# Substitutions in a nanobody against a Bosea SLOG family protein

The target is a SLOG family protein from Bosea, possibly a single domain of it. The site lies toward the end of its chain, on two helices and the loops that follow them. The binder is a 115-residue nanobody.

Target sequence: MTTAIICGGRSYGIVPSDHAPAAYERLRADADREKARLAQILMAAVDRLGIDRMVMGDQKGADYLASSWCHEHDVPFQVYEADWRTHGDAAGPIRNLQMIKEERPMPEICIAFPGSRGTRNMVKQAQAHFLRVIPIDWTP

Starting nanobody: EVQLVESGGGLVQTGDSLRLSCAASGSDVSGYPMAWFRQAPGKQRELVARVLDTGSTWYADFAKVRFTISRDTAKQTVYLQMSSLRPEDTAVYYCAVNRRFETYWGQGTQVTVSS

Co-folded model of the target and the binder:
Amino acid sequence: MTTAIICGGRSYGIVPSDHAPAAYERLRADADREKARLAQILMAAVDRLGIDRMVMGDQKGADYLASSWCHEHDVPFQVYEADWRTHGDAAGPIRNLQMIKEERPMPEICIAFPGSRGTRNMVKQAQAHFLRVIPIDWTP
Amino acid sequence: EVQLVESGGGLVQTGDSLRLSCAASGSDVSGYPMAWFRQAPGKQRELVARVLDTGSTWYADFAKVRFTISRDTAKQTVYLQMSSLRPEDTAVYYCAVNRRFETYWGQGTQVTVSS
């Protein structure tokens, strides 16, 4: 069993709710392109890298798209929730480390879509634990 | 600062076994992931095996059956037990630790497997 961590931004594949009306069609097209890109990458991970289990956080954007994709394609997956009540601002980083240390079998690969500080933390943790990191459309 | 020293390499024949050791000093590494890498002539350095502070292990496909990584936390040492060695296992083997987001490397130990 080969397990991948999927991560990325909370806005990945999302139309911003506060957009100007005139920008909607362009922002929708951008979001649709990102959704299609994520689906393409996850399919390639299964077909070419032999990934047969995925783990992700519980946020909007890349996390949600990844779990939805896994559900639709019958790929085993596990969502790791951040405990903001217990850990405050450290909840995201703690959850990211849990995906590496608590997941069985231990993840081998981290596939990272464009994102912000949380995505960079996931990549940094993966690198620190000698996981293979595959950044998608960005450079860490 | 962490210093890593590998030992146990050498010239062996196809089918032989070797046990590599990597001793860490300078700072405590017991809470951090450690790994073995190898680099054959003309090739890029590649991950062989890793072990987390939790004891969880991972192996590259070529190592899954024939190699075992382990650690002795009290001695600050990580081991690579290699069995059924083949000529394609010939490489310099490097120990690594990532402590506080910095990766430290040993000098490497040569393993040469003859036909």
């Amino acid at each position: 069993m080969t397990t991948a961590i999927i991560c990325g931004g909370r806005s990945y594949g999302i139309v911003p709710s506060d957009h100007a009306p005139a920008a909607y069609e362009r922002l929708r097209a951008d979001a649709d392109r990102e959704k299609a890109r994520l689906a393409q990458i996850l399919m390639a991970a299964v077909d070419r890298l032999g990934i047969d289990r995925m783990v992700m956080g519980d946020q909007k954007g890349a996390d949600y798209l990844a779990s939805s994709w896994c559900h639709e394609h019958d790929v085993p997956f596990q969502v790791y929730e951040a405990d903001w009540r217990t850990h405050g601002d450290a909840a995201g980083p703690i959850r990211n480390l849990q995906m590496i240390k608590e997941e069985r079998p231990m993840p081998e690969i981290c596939i990272a879509f464009p994102g912000s500080r949380g995505t960079r933390n996931m990549v940094k943790q993966a690198q620190a634990h000698f996981l293979r990191v595959i950044p998608i459309d960005w450079t860490p | 600062e962490v210093q890593l020293v590998e030992s146990g390499g050498g010239l062996v024949q196809t089918g032989d076994s070797l046990r590599l050791s990597c001793a860490a000093s300078g700072s405590d590494v017991s809470g951090y992931p450690m790994a073995w890498f190898r680099q054959a002539p003309g090739k890029q350095r590649e991950l062989v095996a890793r072990v987390l502070d939790t004891g969880s292990t991972w192996y590259a496909d070529f190592a899954k059956v024939r190699f075992t990584i382990s650690r002795d936390t009290a001695k600050q040492t990580v081991y690579l037990q290699m069995s059924s060695l083949r000529p394609e296992d010939t490489a310099v083997y490097y120990c690594a630790v990532n402590r506080r987001f910095e990766t430290y490397w040993g000098q490497g130990t040569q393993v040469t497997v003859s036909s």

Every structure and outcome here is a model's prediction, and none has been checked by experiment. Numbering is sequential along each chain, with no antibody scheme applied, and substitutions always belong to the binder.

At the start, the binder's P33, A35, F37, L47, R50, A96 and N98 surround the aromatic ring of target F130. CDR2 faces target K101, R104, M106 and E108, while CDR3 rests on the helix bearing target K124, Q125 and A128. Each design is compared with the running best, initially this starting nanobody.

## CDR1 and the polar rim of CDR2

Note on P33->L: predicted binding goes down sharply. The CDR1 proline packs against target H129 and F130, but with leucine the model cannot place the binder reliably. A longer, branched side chain may crowd those rings.

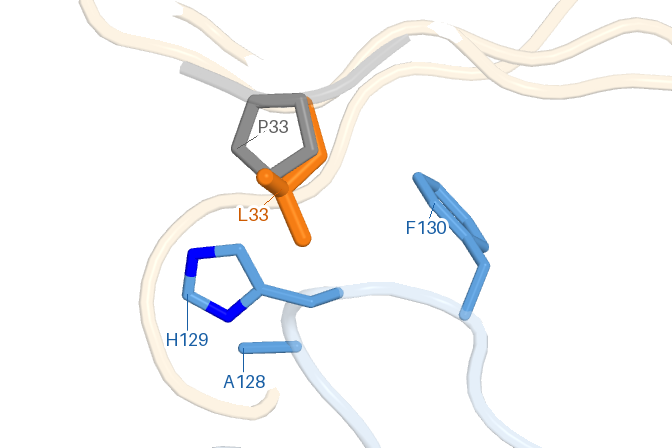
P33->L is overlaid on the earlier pose beside target A128, H129 and F130, with the old side chain gray, the new one orange and target residues blue. Throughout, dashed lines are the polar contacts of just the one model drawn; the text follows the consensus of the predictions, so the two can differ.

Judged against the running best, M34->L confers greatly diminished predicted binding. The methionine only grazes target F130, yet the leucine variant has no dependable pose. This position usually points into a nanobody's core, so the effect may be indirect.

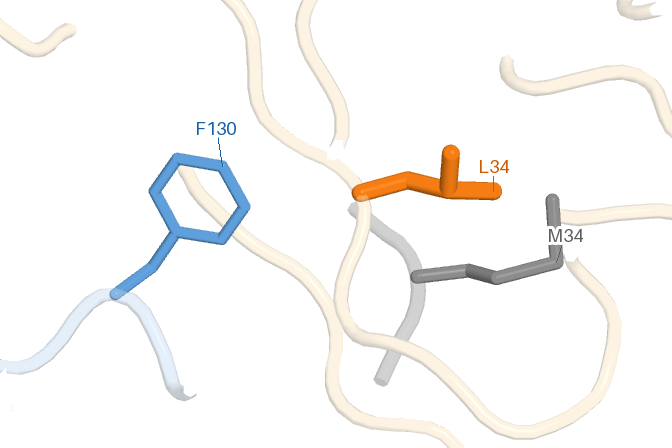
M34->L is shown near target F130.

The modeled complex suggests that W58->Y loosens binding considerably. In CDR2, tryptophan both lies against target E108 and hydrogen-bonds to it; tyrosine yields no trustworthy placement. Its smaller ring and differently positioned donor may be unable to do both jobs.

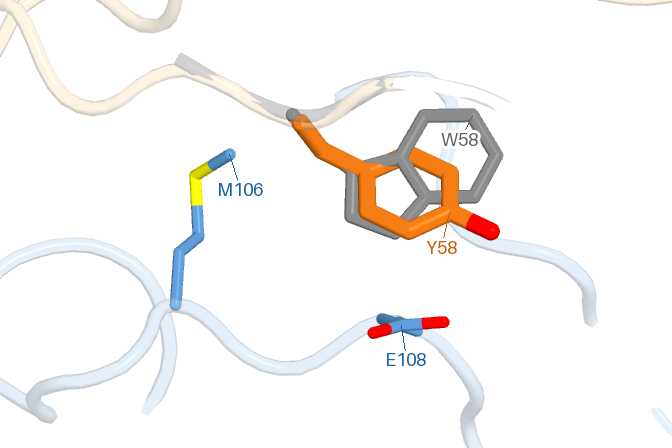
W58->Y is overlaid on the earlier pose with target M106 and E108.

Should the binder carry M34->D, its predicted affinity falls steeply. A short acid replaces the flexible methionine, and the complex becomes uncertain. The original faint contact with target F130 does little to explain this.

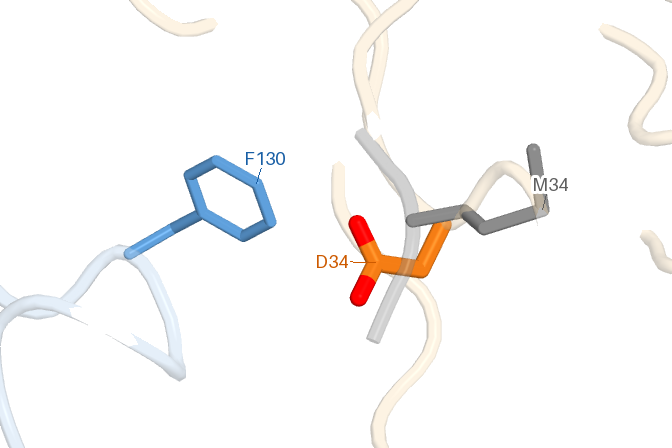
M34->D appears on the earlier pose near target F130.

Once D53->R is in place, the binder is predicted to bind far more loosely, with no convincing pose. The CDR2 aspartate forms a salt bridge with target K101. Arginine would set two positive charges face to face, a likely source of the loss. The starting nanobody remains the running best.

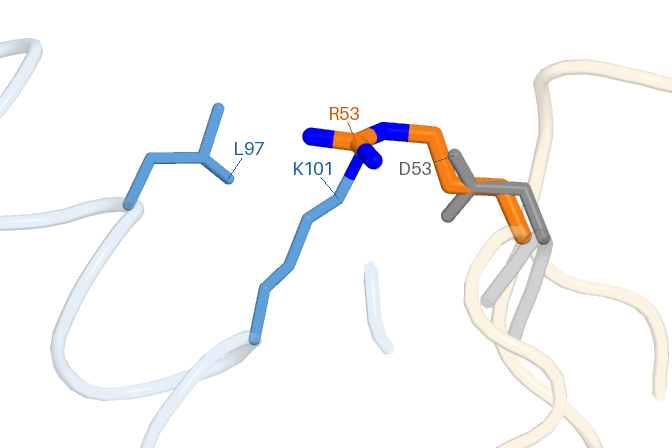
D53->R is laid onto the earlier pose beside target L97 and K101.

## Around target H129 and F130

Note on A96->P: predicted binding goes down. Proline still packs on target F130, as alanine does, but binder L52 loses target H129 and binder F101 loses target Q125. Proline may distort the backbone at the base of CDR3 and shift the fit elsewhere. Alanine stays.

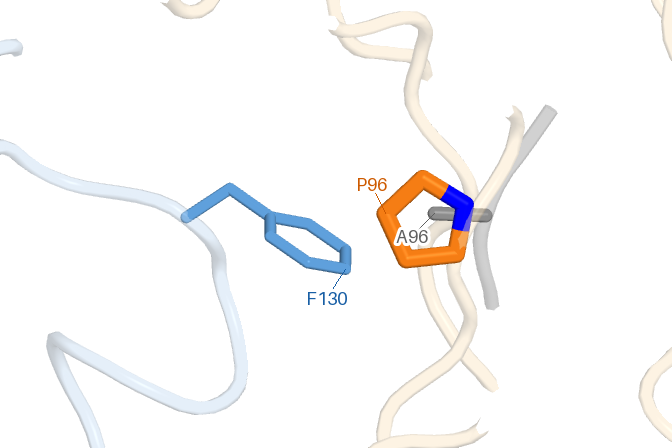
A96->P is shown against target F130.

Judged against the running best, R50->K confers improved predicted binding. The CDR2 arginine packs on target M106, F130 and L131 and hydrogen-bonds to the backbone of target P107, H129 and F130. Lysine keeps only the backbone bonds to H129 and F130. Its compact charged tip may suit those carbonyls with less crowding, though the lost contacts alone would not suggest a gain. K50 joins the running best.

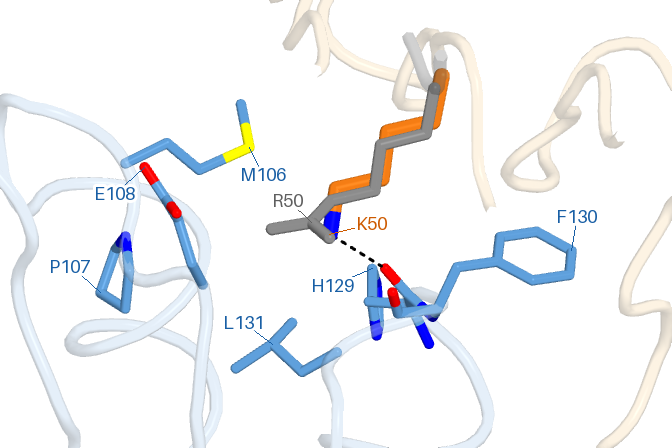
R50->K is shown among target M106, P107, E108, H129, F130 and L131.

## Across the three binding loops

The modeled complex suggests that G31->T, W58->Y, N98->D and E102->R together loosen binding greatly, leaving the pose unresolved. Binder G31 and E102 have no lasting target contact, whereas N98 packs on target A128 and F130, a nonpolar setting that may disfavor an acid. W58->Y is already damaging alone in the starting nanobody, so the other substitutions cannot be judged here.

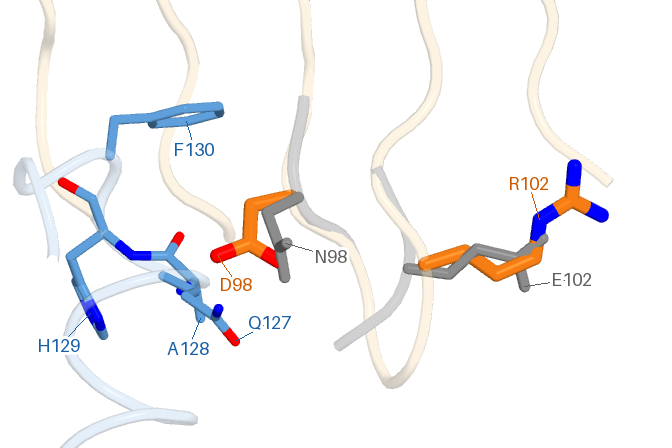
N98->D and E102->R are overlaid on the earlier pose near target Q127, A128, H129 and F130.

Should the binder carry P33->L, K50->H, S56->A and W58->Y, its expected affinity drops sharply, and no reliable complex emerges. Two previously unfavorable substitutions return. In addition, histidine may not reach the target backbone as lysine does, and alanine lacks the hydroxyl through which binder S56 bonds to target R104. Their separate effects are unknown.

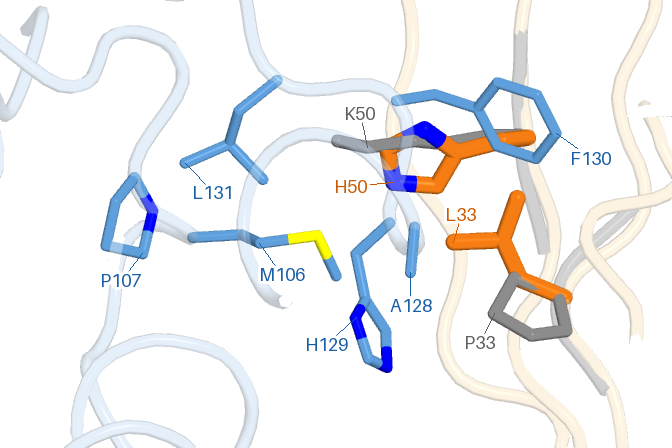
K50->H and P33->L appear on the earlier pose with target M106, P107 and A128 through L131.

Once P33->E, A35->S, L52->A and F101->Y are combined, the binder is predicted to bind much more loosely and has no settled placement. The first two bring polar groups to positions that pack on target F130. Alanine shortens the side chain meeting target M106, and tyrosine adds a hydroxyl to the ring lying on target K124, Q125 and A128. Any of these could disturb the packing, and none is carried forward.

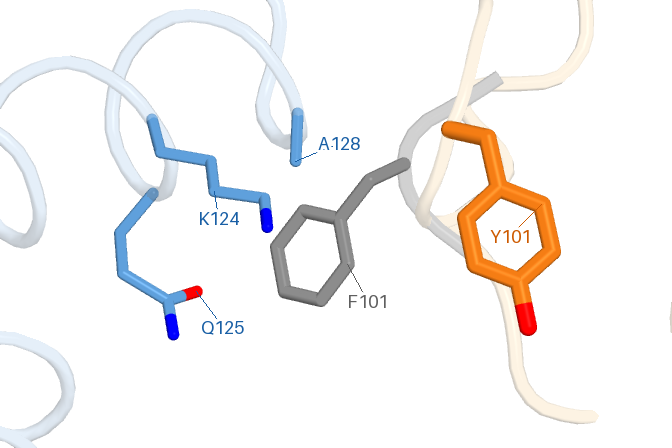
F101->Y is laid onto the earlier pose against target K124, Q125 and A128.

Note on M34->E: predicted binding goes up. Glutamate brushes target F130 as lightly as methionine does, so the contacts offer no explanation. Neither charge nor size gives a simple rule, since aspartate and leucine both fare badly here, although those designs carry R50 instead of K50. E34 joins the running best.

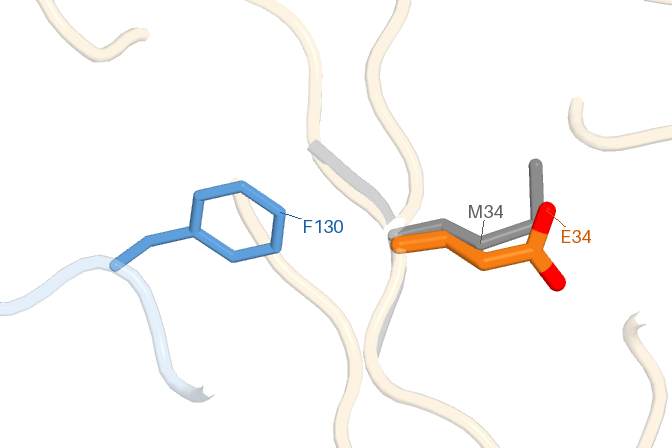
M34->E is shown near target F130.

Judged against the running best, L52->F, D53->E, T57->V and F101->W confer much weaker predicted binding, without a credible pose. Binder L52 now packs on target K101, M106 and H129, D53 pairs with target K101, T57 skims target M106, and F101 lies on the target helix. Larger rings and a longer acid may overfill these spaces, but no substitution is isolated.

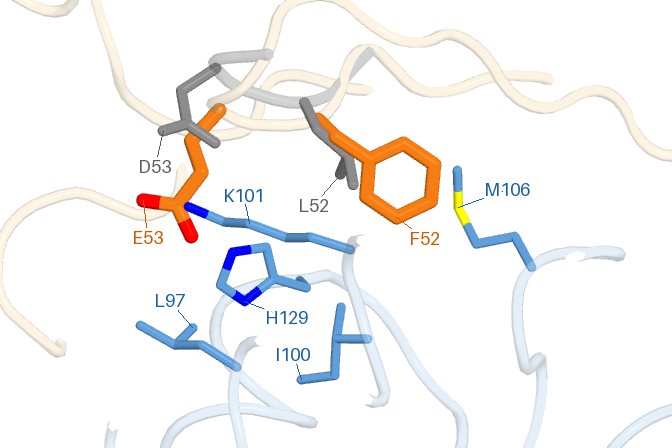
L52->F and D53->E are overlaid on the earlier pose among target L97, I100, K101, M106 and H129.

The modeled complex suggests that A35->V, K50->R, L52->Y and F101->Y jointly loosen binding by a wide margin, and the placement is again uncertain. Every side chain grows: beside target F130, at the bond to the target H129 backbone, against target M106 and along the helix. Crowding is plausible, and restoring arginine reverses an earlier gain. The running best keeps E34 and K50.

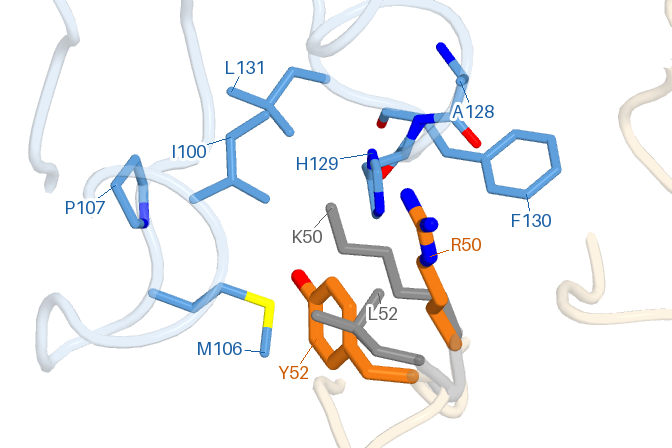
K50->R and L52->Y appear on the earlier pose with target I100, M106, P107 and A128 through L131.

## Where CDR3 and CDR1 flank target F130

Should the binder carry T103->Q, its predicted affinity falls a long way. The CDR3 threonine makes only glancing contact with target F130, and the glutamine variant cannot be positioned with confidence. The longer side chain may lack room among its present neighbors.

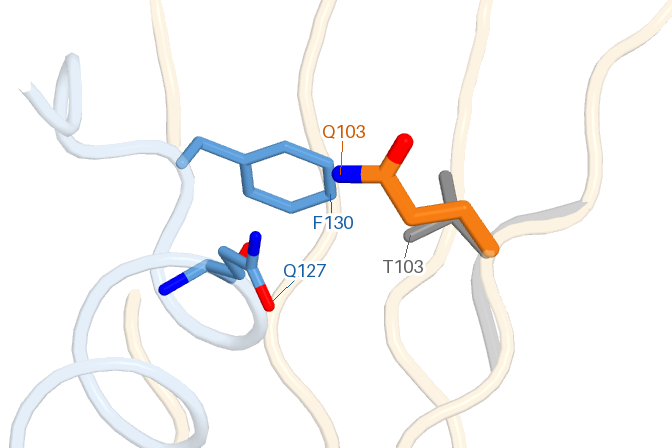
T103->Q is laid onto the earlier pose near target Q127 and F130.

Once P33->T, N98->G, R99->I and T103->Q are combined, the binder is predicted to bind more tightly. T33 preserves proline's packing on target H129 and F130 and adds a hydrogen bond to H129. Q103 packs on target F130 and bonds to the backbone of target Q127. G98 largely gives up asparagine's packing on target A128 and F130, while position 99 has no sustained contact before or after. Binder L52 also loses target H129, and binder F101 loses target A128.

Because T103->Q alone is so unfavorable in the same background, its effect evidently depends on its partners. Glycine may give it room or flexibility, but no single substitution can claim the gain. All four enter the running best.

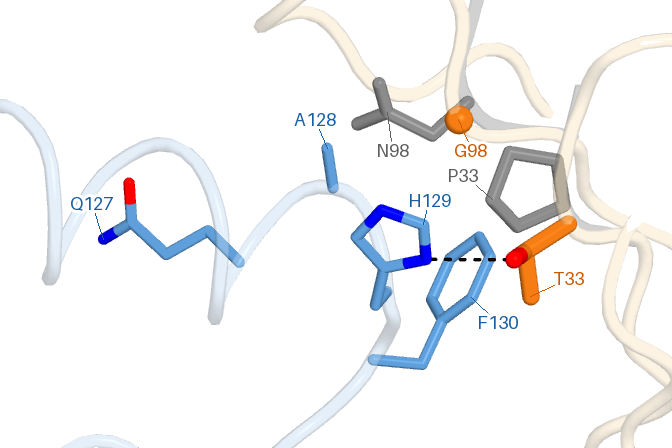
P33->T and N98->G are shown with target Q127, A128, H129 and F130.

Note on A35->L: predicted binding goes down heavily, and the pose becomes unreliable. Alanine's methyl group packs directly on target F130, so leucine probably intrudes on the space that ring needs. The combinations containing serine or valine here also fare badly, though they cannot confirm this reading. A35 stays.

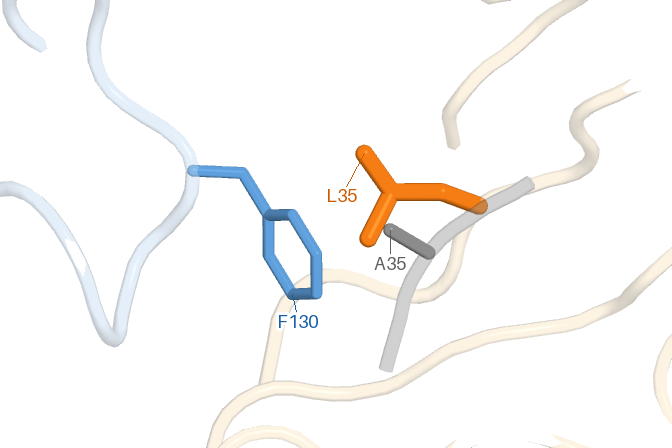
A35->L is overlaid on the earlier pose against target F130.

## CDR2 beside target R104 and M106

Judged against the running best, S56->H confers no appreciable change in predicted binding. Histidine retains serine's hydrogen bond to target R104 and also packs against it. This edge seems to have room for a larger polar group without rewarding the added contact, and serine is kept.

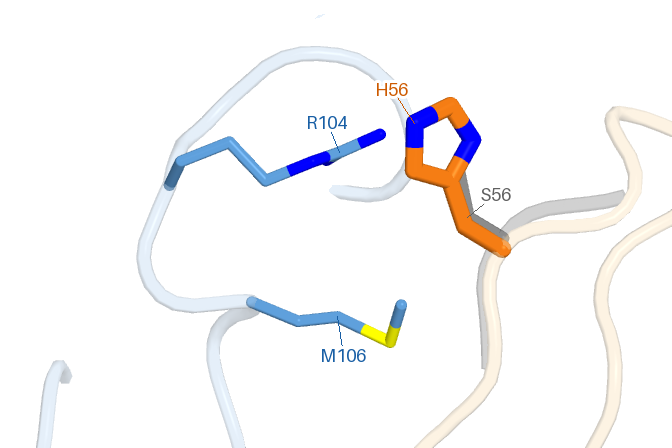
S56->H is shown beside target R104 and M106.

The modeled complex suggests that T57->M leaves binding about the same. Threonine and methionine both make only marginal contact with target M106, so the extra length apparently finds nothing to grip. Threonine is kept.

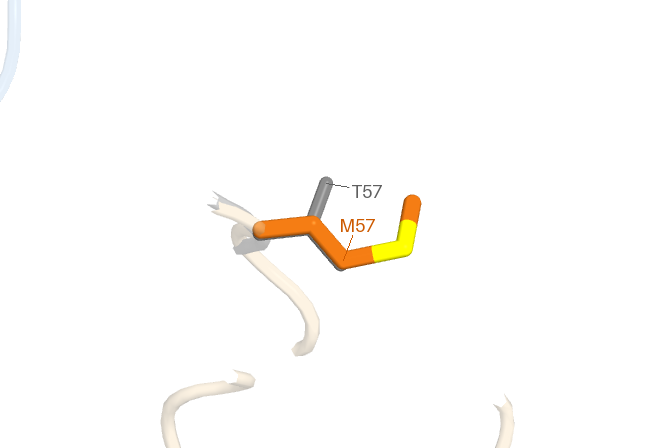
T57->M is shown with no target residue close enough to draw.

## What the target wants from a binder

The best design overall carries P33->T, M34->E, R50->K, N98->G, R99->I and T103->Q. It is predicted to bind far better than the starting nanobody, and its interface is modeled with confidence.

Final nanobody: EVQLVESGGGLVQTGDSLRLSCAASGSDVSGYTEAWFRQAPGKQRELVAKVLDTGSTWYADFAKVRFTISRDTAKQTVYLQMSSLRPEDTAVYYCAVGIRFEQYWGQGTQVTVSS

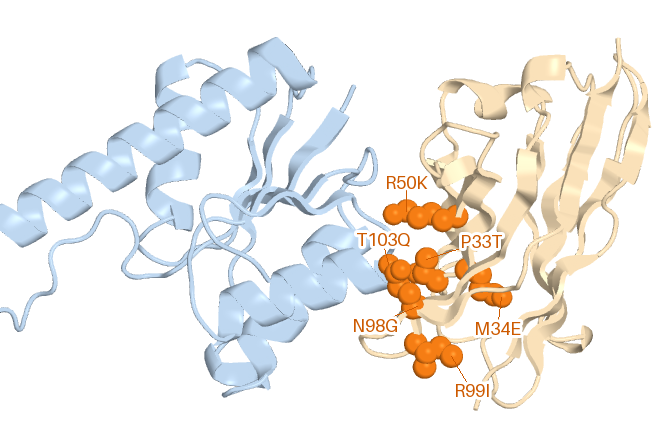
The final complex shows the target in pale blue and the binder in pale orange, with side chains that differ from the start as orange spheres.

The predictions favor a close-fitting pocket for target F130, lined by the binder's small A35 and A96 and aromatic F37. Around it they favor well-placed hydrogen bonding: binder T33 to target H129, K50 to the H129 backbone, and Q103 to the target Q127 backbone. T33 and Q103 are supported only as a set with G98 and I99. E34 is also favored, for reasons the contacts do not reveal.

Farther out, the favored binder keeps aliphatic L52 against target K101 and M106, acidic D53 paired with target K101, and aromatic F101 on target K124 and Q125. Its W58 packs on target M106 and E108 and hydrogen-bonds to E108. Binder position 56 accepts serine or histidine as a partner for target R104, and position 57 accepts threonine or methionine.

In the binder, the predictions argue against leucine at 33 or 35, leucine or aspartate at 34, arginine at 53, tyrosine at 58, proline at 96, and glutamine at 103 without its accompanying substitutions. They favor preserving room for target F130 and matching the polar groups around it over simply adding bulk.